# Editing a minibinder against the bacterial chaperone lipoprotein PulS_OutS

Target sequence: MKKYLLPLSIILLAGCTMNSTTQPEVGLTTSQTEQLATLVAASGYLKDVCAQKNIPNENQLVSSALEQAKRKGWKPGSSAVQNIQAQSEIILSGLKQDKTPTEEKCAYFNKHIGSFLNGVG

Starting binder, 70 residues: QNARRAYVKELLKTPKGRELADFVRYMMRIIRKARRAARGEEEEEEEEEEEEEEEEFIESMDFFASVLLN

A model of the two together, with the target as the first chain:
């Protein structure tokens, strides 16, 4: 009996290409953008709501967040700054609407994001 | 990746990792509510997609640990 295991001609080309045609992400994924925007928004909360004076401005915060992205091997893309800023505004609005007392949020963010704010070390 | 999941599981066994997890879960909740509000949707109390939520949590923990737990 001729039982030749010729490699099945899996023609993944032209005719029946089942490669998923997903919209290519230009730069950061949504999750990555939200992670970076979280750092910016929590810092912005400390600056705007908690009135902390030594918080870097938004441009510096976004730049620092992008440095963290690059350390992770992420590719920010040309729209990264705009997307981080837009998401940061949405998250910051959510932080302000959250019922948790302002003083608790201020202490919480000071505790958790201090290393990011001091990350130029 | 499996290495990322393993790393996060090790973090969760430490006090600092558990504190970070509280922060990450809080921010994920804020983000989800803020996205619904931006779309003009009413707050929903439907079941969440637990598998996708877990993966997002793992990815967020990995990122925030590298930034905040130096």

The site is mostly helical. The binder's helix 2 lies along target L95, D98, Y108 and F109, while helix 3 sets its phenylalanines against target Q35, T38 and L39. Target E34, K72 and K111 offer charges to pair with.

All structures and outcomes here come from computation, not experiment. Each step edits the incumbent, the best binder so far, and is compared with it.

## Step 1: Y26H, E59Y, F64I

What happens to binding with Y26H, E59Y and F64I?

Prediction: It likely drops sharply.

Binder Y26 packs against target L95, D98, Y108 and F109 and hydrogen-bonds to D98; the shorter histidine keeps only Y108. Binder I64 holds target L39 but lets go of Q35 and T38, and position 59 remains peripheral. Shrinking both aromatics probably leaves the interface underfilled.

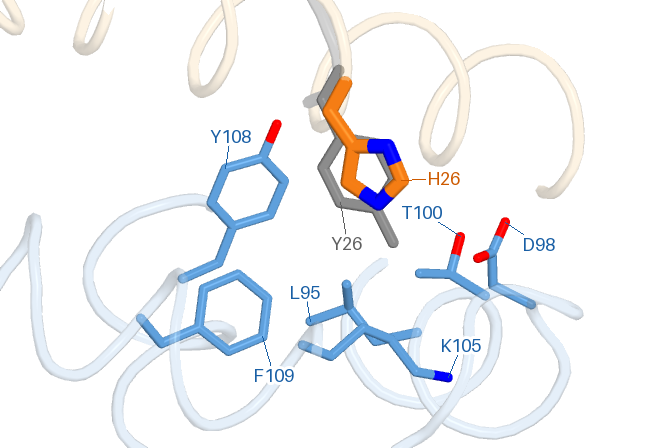
Y26H near target L95, D98, Y108 and F109, with the old side chain gray, the new one orange and target residues blue. Dashes in these pictures mark polar contacts in a single prediction; the discussion ignores those that don't recur across predictions.

## Step 2: E19Y, I30V

Is it true that E19Y and I30V would leave binding unaffected?

Prediction: Yes, essentially unaffected.

Binder Y19 trades a salt bridge with target K111 for packing against K111 and H112. Binder V30, a carbon smaller than isoleucine, loses target D98 but still covers G94 and L95. Both positions appear to have some latitude.

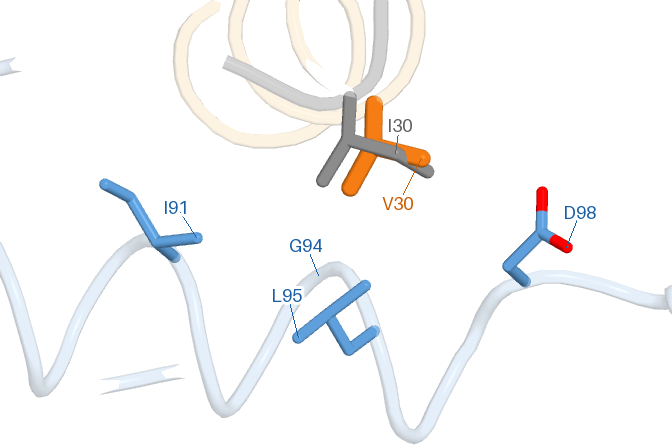
I30V beside target G94, L95 and D98.

## Step 3: Y26I, I31R, E59N

Are Y26I, I31R and E59N likely to harm binding?

Prediction: Yes, likely harmful.

Of the tyrosine's target partners, binder I26 retains only Y108. Binder R31 gains a hydrogen bond to target T38, and binder N59 a backbone hydrogen bond with target Q35. These seem too little to offset the missing ring and a lost salt bridge between binder D62 and target K72.

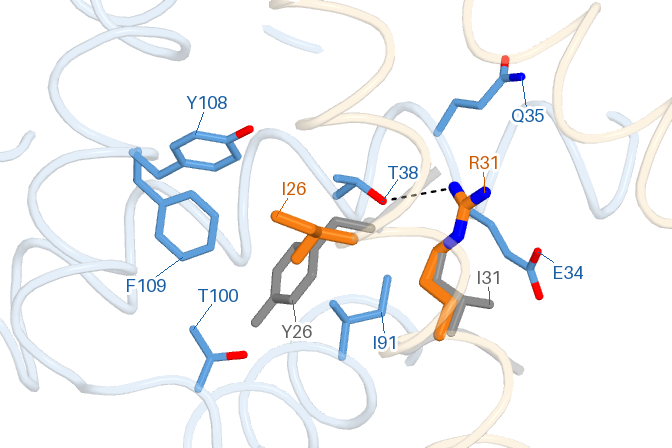
Y26I and I31R with target T38, I91, Y108 and F109.

## Step 4: L20N, D62P, F64V

Is binding gained or reduced with L20N, D62P and F64V?

Prediction: Reduced.

Binder P62 cannot pair with target K72 as aspartate does, and proline may strain helix 3. The small V64 no longer reaches target T38. Binder position 20 only grazes target H112 either way, so the helix 3 edits are the likelier culprits.

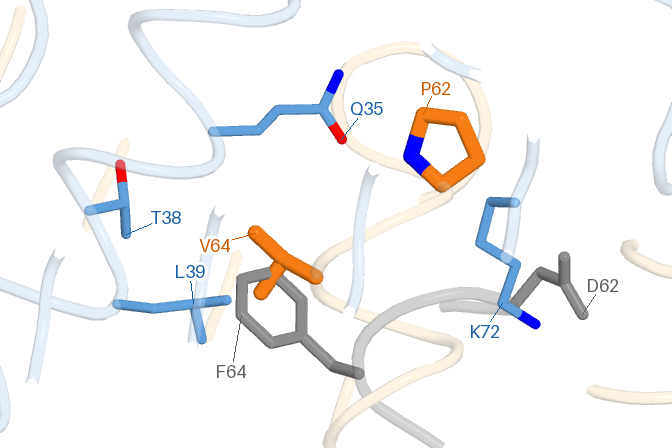
F64V and D62P near target Q35, T38, L39 and K72.

## Step 5: F23K, R35Y, F63Q

Would F23K, R35Y and F63Q gain or lose affinity?

Prediction: Likely a large loss.

The variant has no reliable modelled pose, so only the old contacts can guide us. Binder F23 nestles among target Y108, F109, H112 and I113, and binder F63 among target L36, L39, W74 and their neighbours. Polar replacements plausibly suit neither greasy patch. Tyrosine also removes the charge that pairs binder R35 with target E34.

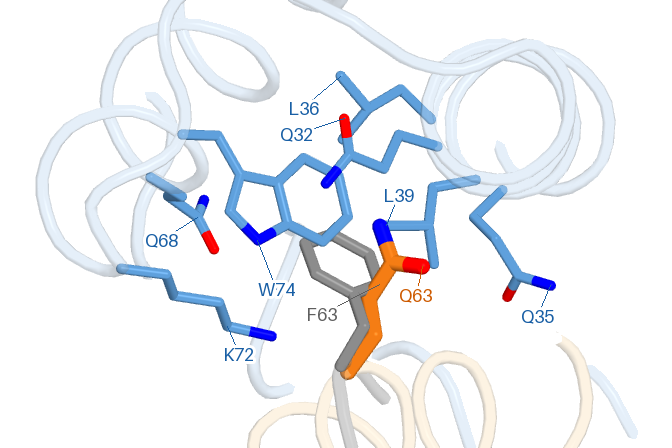
F63Q with target Q35, L36, L39, K72 and W74.

## Step 6: R35K, E56F

What do R35K and E56F do to binding?

Prediction: It likely goes up.

Binder K35 preserves the salt bridge with target E34. Binder E56 has no steady partner, whereas F56 packs against target S31, E34 and Q35. Covering more surface and removing an acid near target E34 could both help, though the lysine may contribute too. This variant becomes the incumbent.

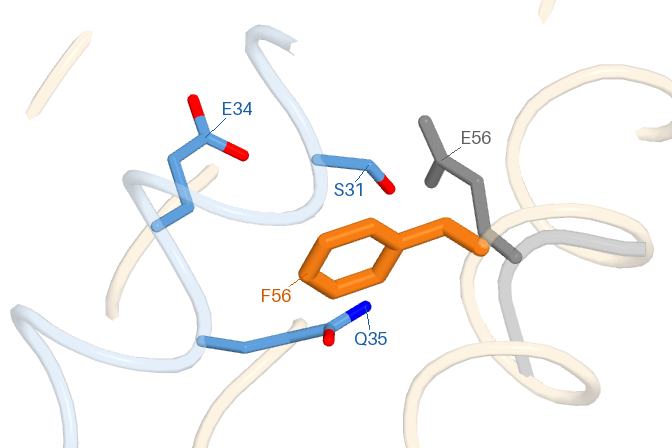
E56F beside target S31, E34 and Q35.

## Step 7: F56E, F64Y

Would binding be unaffected by F56E and F64Y?

Prediction: Yes, more or less.

Binder E56 gives up the ring's packing and puts a like charge near target E34. Binder Y64 keeps phenylalanine's packing and adds hydrogen bonds to target T38 and the backbone of Q35. The effects may cancel, or both may be small. The incumbent stays.

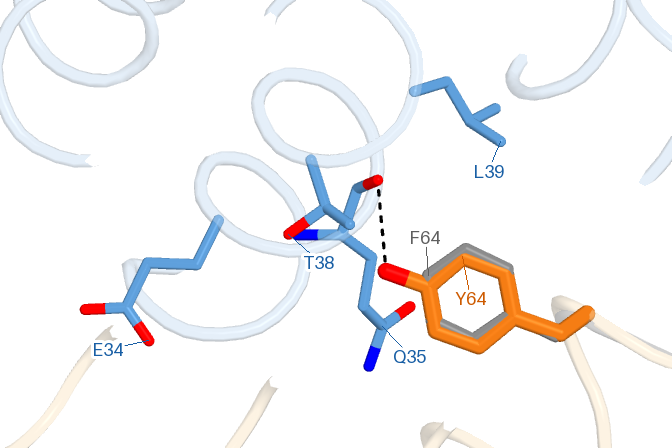
F64Y with target Q35, T38 and L39.

## Step 8: E19T, I31N, A34W

Is the combination of E19T, I31N and A34W harmful to binding?

Prediction: Yes, likely very harmful.

Binder T19 loses the salt bridge to target K111, while binder N31 adds hydrogen bonds to target E34 and Q87. Binder A34 rests on target I90, but the bulky W34 lies against G94 and Q97 instead. Helix 2 may be displaced, since binder Y26 stops packing on target Y108 and binder K35 loses its salt bridge.

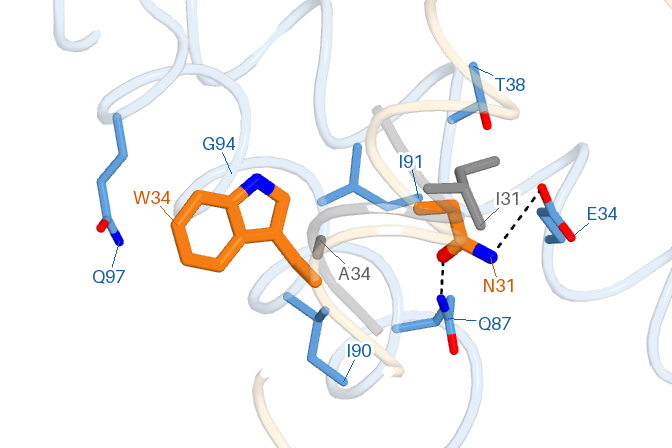
I31N and A34W near target E34, Q87, I90, G94 and Q97.

## Step 9: I31T, E49S, E53L

Do I31T, E49S and E53L strengthen or weaken binding?

Prediction: They strengthen it.

Binder T31, smaller and more polar than isoleucine, keeps target I91 and also packs against E34. Next door, binder R32 gains a salt bridge with target E34. Binder positions 49 and 53 make no steady target contact before or after, though shedding their acids could matter indirectly. All three edits pass into the new incumbent.

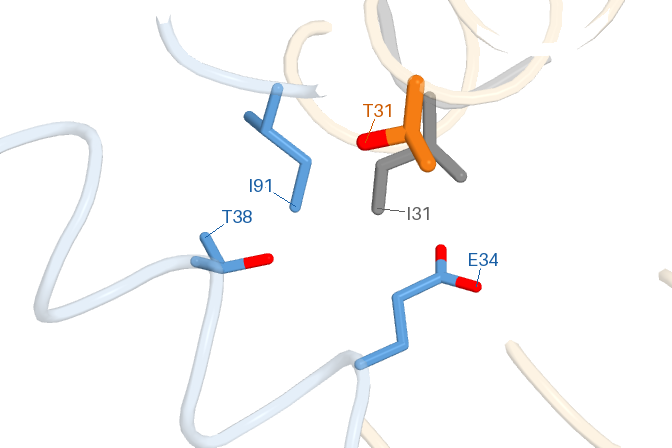
I31T with target E34, T38 and I91.

## Step 10: F23Y, Y26W, A34D

How does affinity fare with F23Y, Y26W and A34D?

Prediction: Likely a steep loss.

Binder Y23 loses target I113. Binder W26 reaches target K105 but forfeits the packing and hydrogen bond with D98. Binder D34 brings a charge to the nonpolar surface around target I90 and I91, which it hardly contacts. Any of these could hurt; staying aromatic at 23 and 26 does not protect this variant.

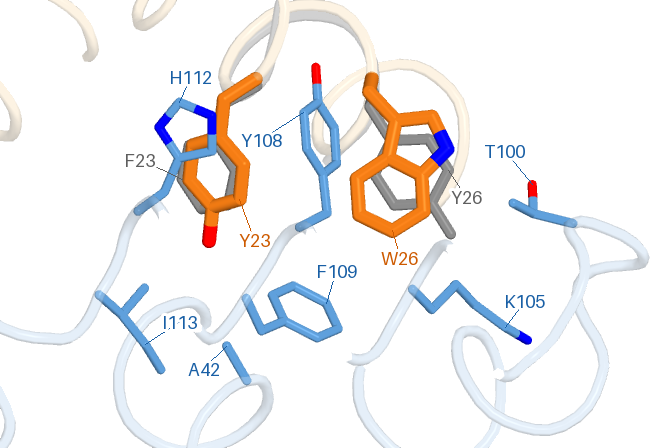
Y26W and F23Y near target K105, Y108, F109, H112 and I113.

## Step 11: Q1S, E46G, F64Y

What happens to binding with Q1S, E46G and F64Y?

Prediction: It likely stays put.

Binder loop positions 1 and 46 have no steady target contact in either form, making this a fairly clean look at F64Y. The tyrosine packs like phenylalanine and hydrogen-bonds to the backbone of target Q35. Its hydroxyl seems tolerated without adding much, and the incumbent stands.

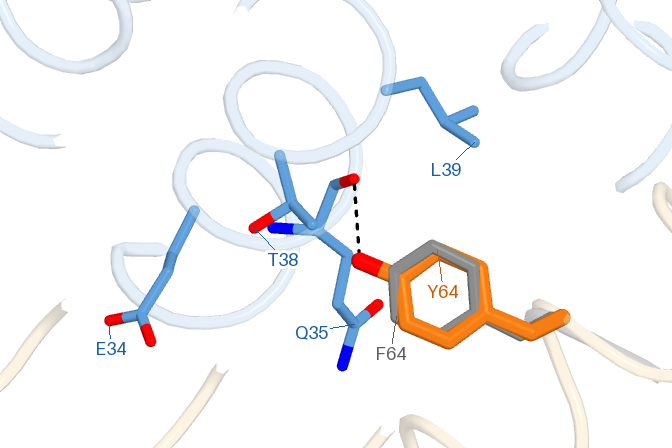
F64Y beside target Q35, T38 and L39.

## Step 12: K35L, D62Y, L68V

Is it true that K35L, D62Y and L68V would leave binding as it is?

Prediction: No, binding would drop greatly.

Binder L35 swaps its salt bridge for packing on target E34, Q87, I90 and I91. Binder Y62 abandons target K72 and finds no steady partner. Binder V68 keeps leucine's contacts with target H112, I113 and S115, so the broken charge pairs are the more visible explanation.

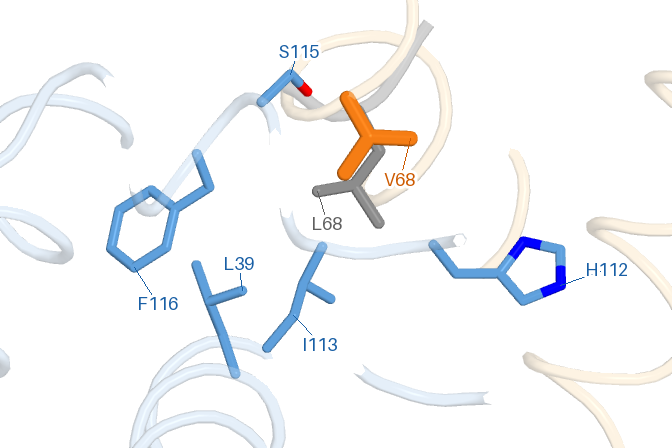
L68V with target H112, I113 and S115.

## Step 13: Y26L, E59P

Are Y26L and E59P likely to hurt binding?

Prediction: Yes, likely severely.

Binder L26 is hydrophobic, but it keeps only target Y108, like histidine and isoleucine before it. The tyrosine's reach and hydroxyl probably matter. Binder P59 also loses glutamate's hydrogen bond to target S31 and may distort helix 3, so the blame cannot be divided.

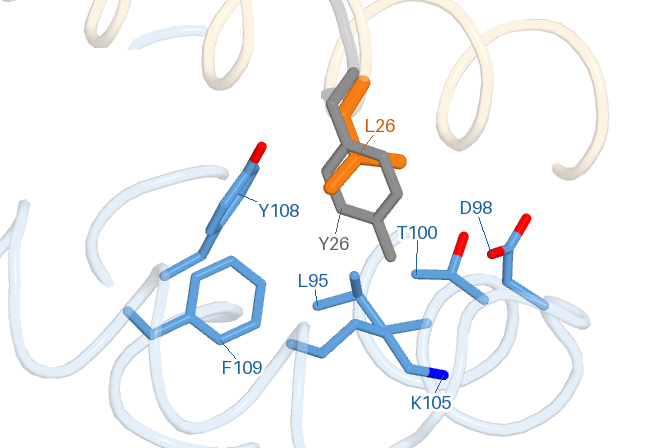
Y26L near target L95, D98, Y108 and F109.

## Step 14: T31I, F56E, S66E

Is binding gained or reduced with T31I, F56E and S66E?

Prediction: Reduced.

Binder I31 touches the same target residues as threonine, but binder R32 loses its salt bridge to target E34. Binder E56 again replaces packing with a like charge near that glutamate. Binder E66, where serine only brushes target K72, forms a salt bridge with it, apparently not enough to compensate.

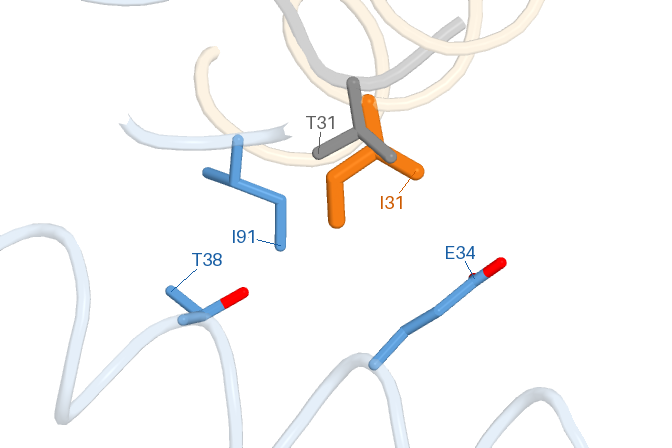
T31I beside target E34, T38 and I91.

## Step 15: R32H, S60L, N70Q

Should we expect R32H, S60L and N70Q to raise or lower affinity?

Prediction: Likely to lower it substantially.

Binder H32 loses arginine's salt bridge with target E34. Binder L60 replaces a hydrogen bond to target Q35 with packing, and may crowd binder F64, which loses that same partner. The binder's terminal Q70 merely skims target S115, so the other two edits look more responsible.

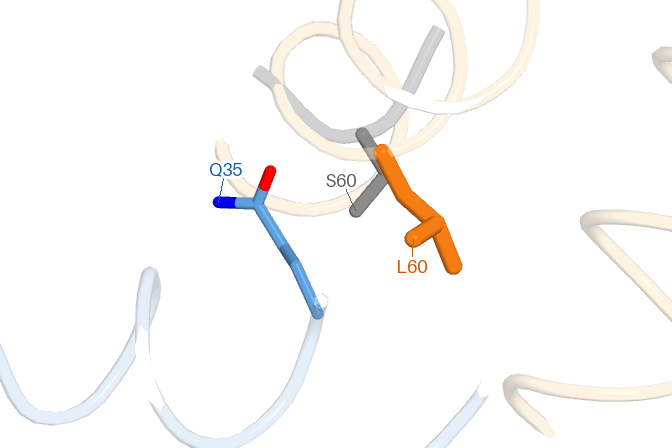
S60L beside target Q35.

## Step 16: L20F, F64W

What becomes of binding with L20F and F64W?

Prediction: It likely falls a long way.

Binder position 20 still only grazes target H112. Binder W64 keeps phenylalanine's partners and hydrogen-bonds to the backbone of target Q35, but its neighbours shift: binder S60 loses target Q35, and binder F63 loses target L39. Tryptophan may be too large here, although the contacts do not fully explain so big a drop.

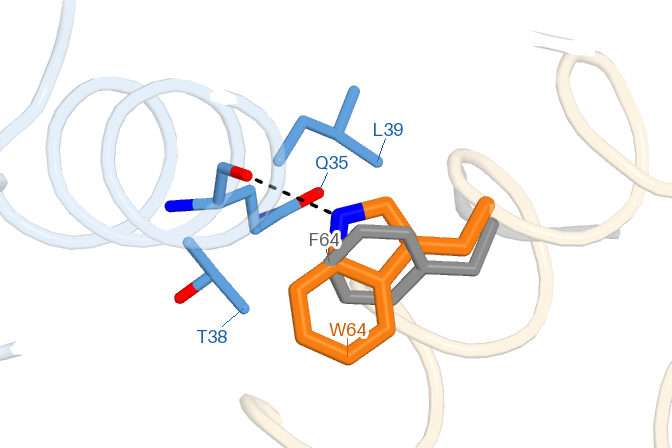
F64W with target Q35, T38 and L39.

## Step 17: E19L, S66V

Would E19L and S66V leave binding unaffected?

Prediction: Yes, essentially.

Binder L19 gives up the salt bridge with target K111, as tyrosine did in step 2, suggesting that this pair contributes little. Binder position 66 sits at the fringe of target K72 as either serine or valine. The incumbent is kept.

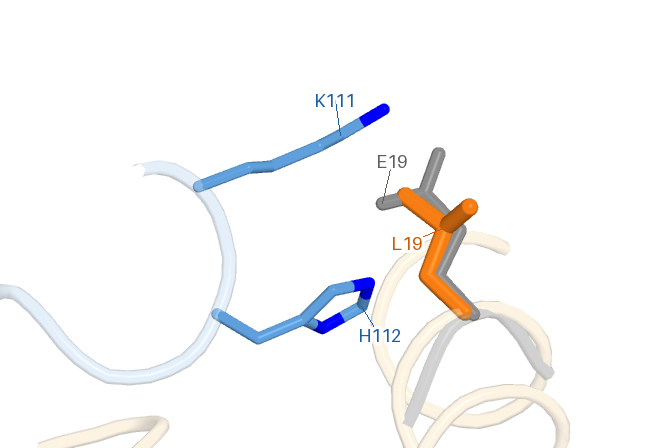
E19L near target K111 and H112.

## Step 18: A34L, F56Y

Are A34L and F56Y likely to be harmful to binding?

Prediction: Yes, likely harmful.

Binder L34 keeps target I90 and adds G94. Binder Y56 exchanges packing on target E34 for a hydrogen bond, while binder E59 loses its bond to target S31. The contacts give no clear cause, though every variant that enlarges binder A34 has fared worse.

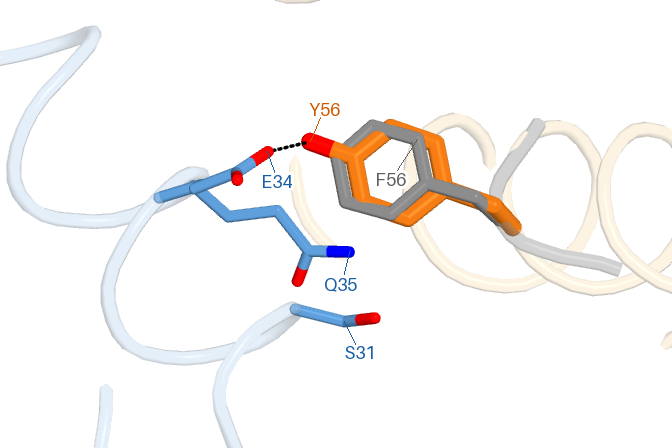
F56Y with target S31, E34 and Q35.

## The final design

The best design is the incumbent from step 9, carrying I31T, R35K, E49S, E53L and E56F. Its modelled interface is confident, and it is predicted to bind far better than the start.

Final sequence: QNARRAYVKELLKTPKGRELADFVRYMMRITRKAKRAARGEEEEEEEESEEELEEFFIESMDFFASVLLN

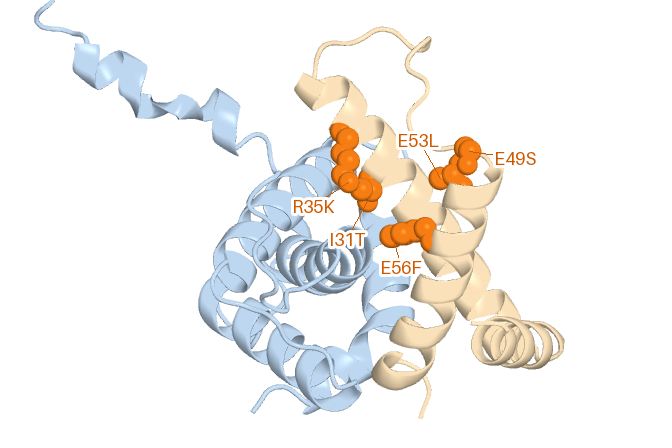
The final complex, with the target pale blue, the binder pale orange and side chains that differ from the start as orange spheres.

## What this target wants

The predictions favor an aromatic core on both helices, though edits came in groups and single-position lessons are inferences. On the binder's helix 2, F23 fills the patch around target F109 and I113, and Y26 spans target L95 and Y108 while hydrogen-bonding to D98. On helix 3, F63 lies against target L36, L39 and W74, and position 64 suits phenylalanine or tyrosine. Binder M27, I30, V67 and L68 supply hydrophobic packing around these rings.

Around the core, the predictions favor positive binder residues at 32 and 35 and phenylalanine at 56, all facing target E34. They also favor threonine at binder position 31, alanine at 34, serine at 60 for target Q35 and aspartate at 62 for target K72. Binder positions 19 and 66 look permissive.

They disfavor replacing binder Y26, making F23 or F63 polar, putting aliphatic residues or tryptophan at 64, enlarging A34, adding proline to helix 3, and breaking the salt bridges to target E34 and K72.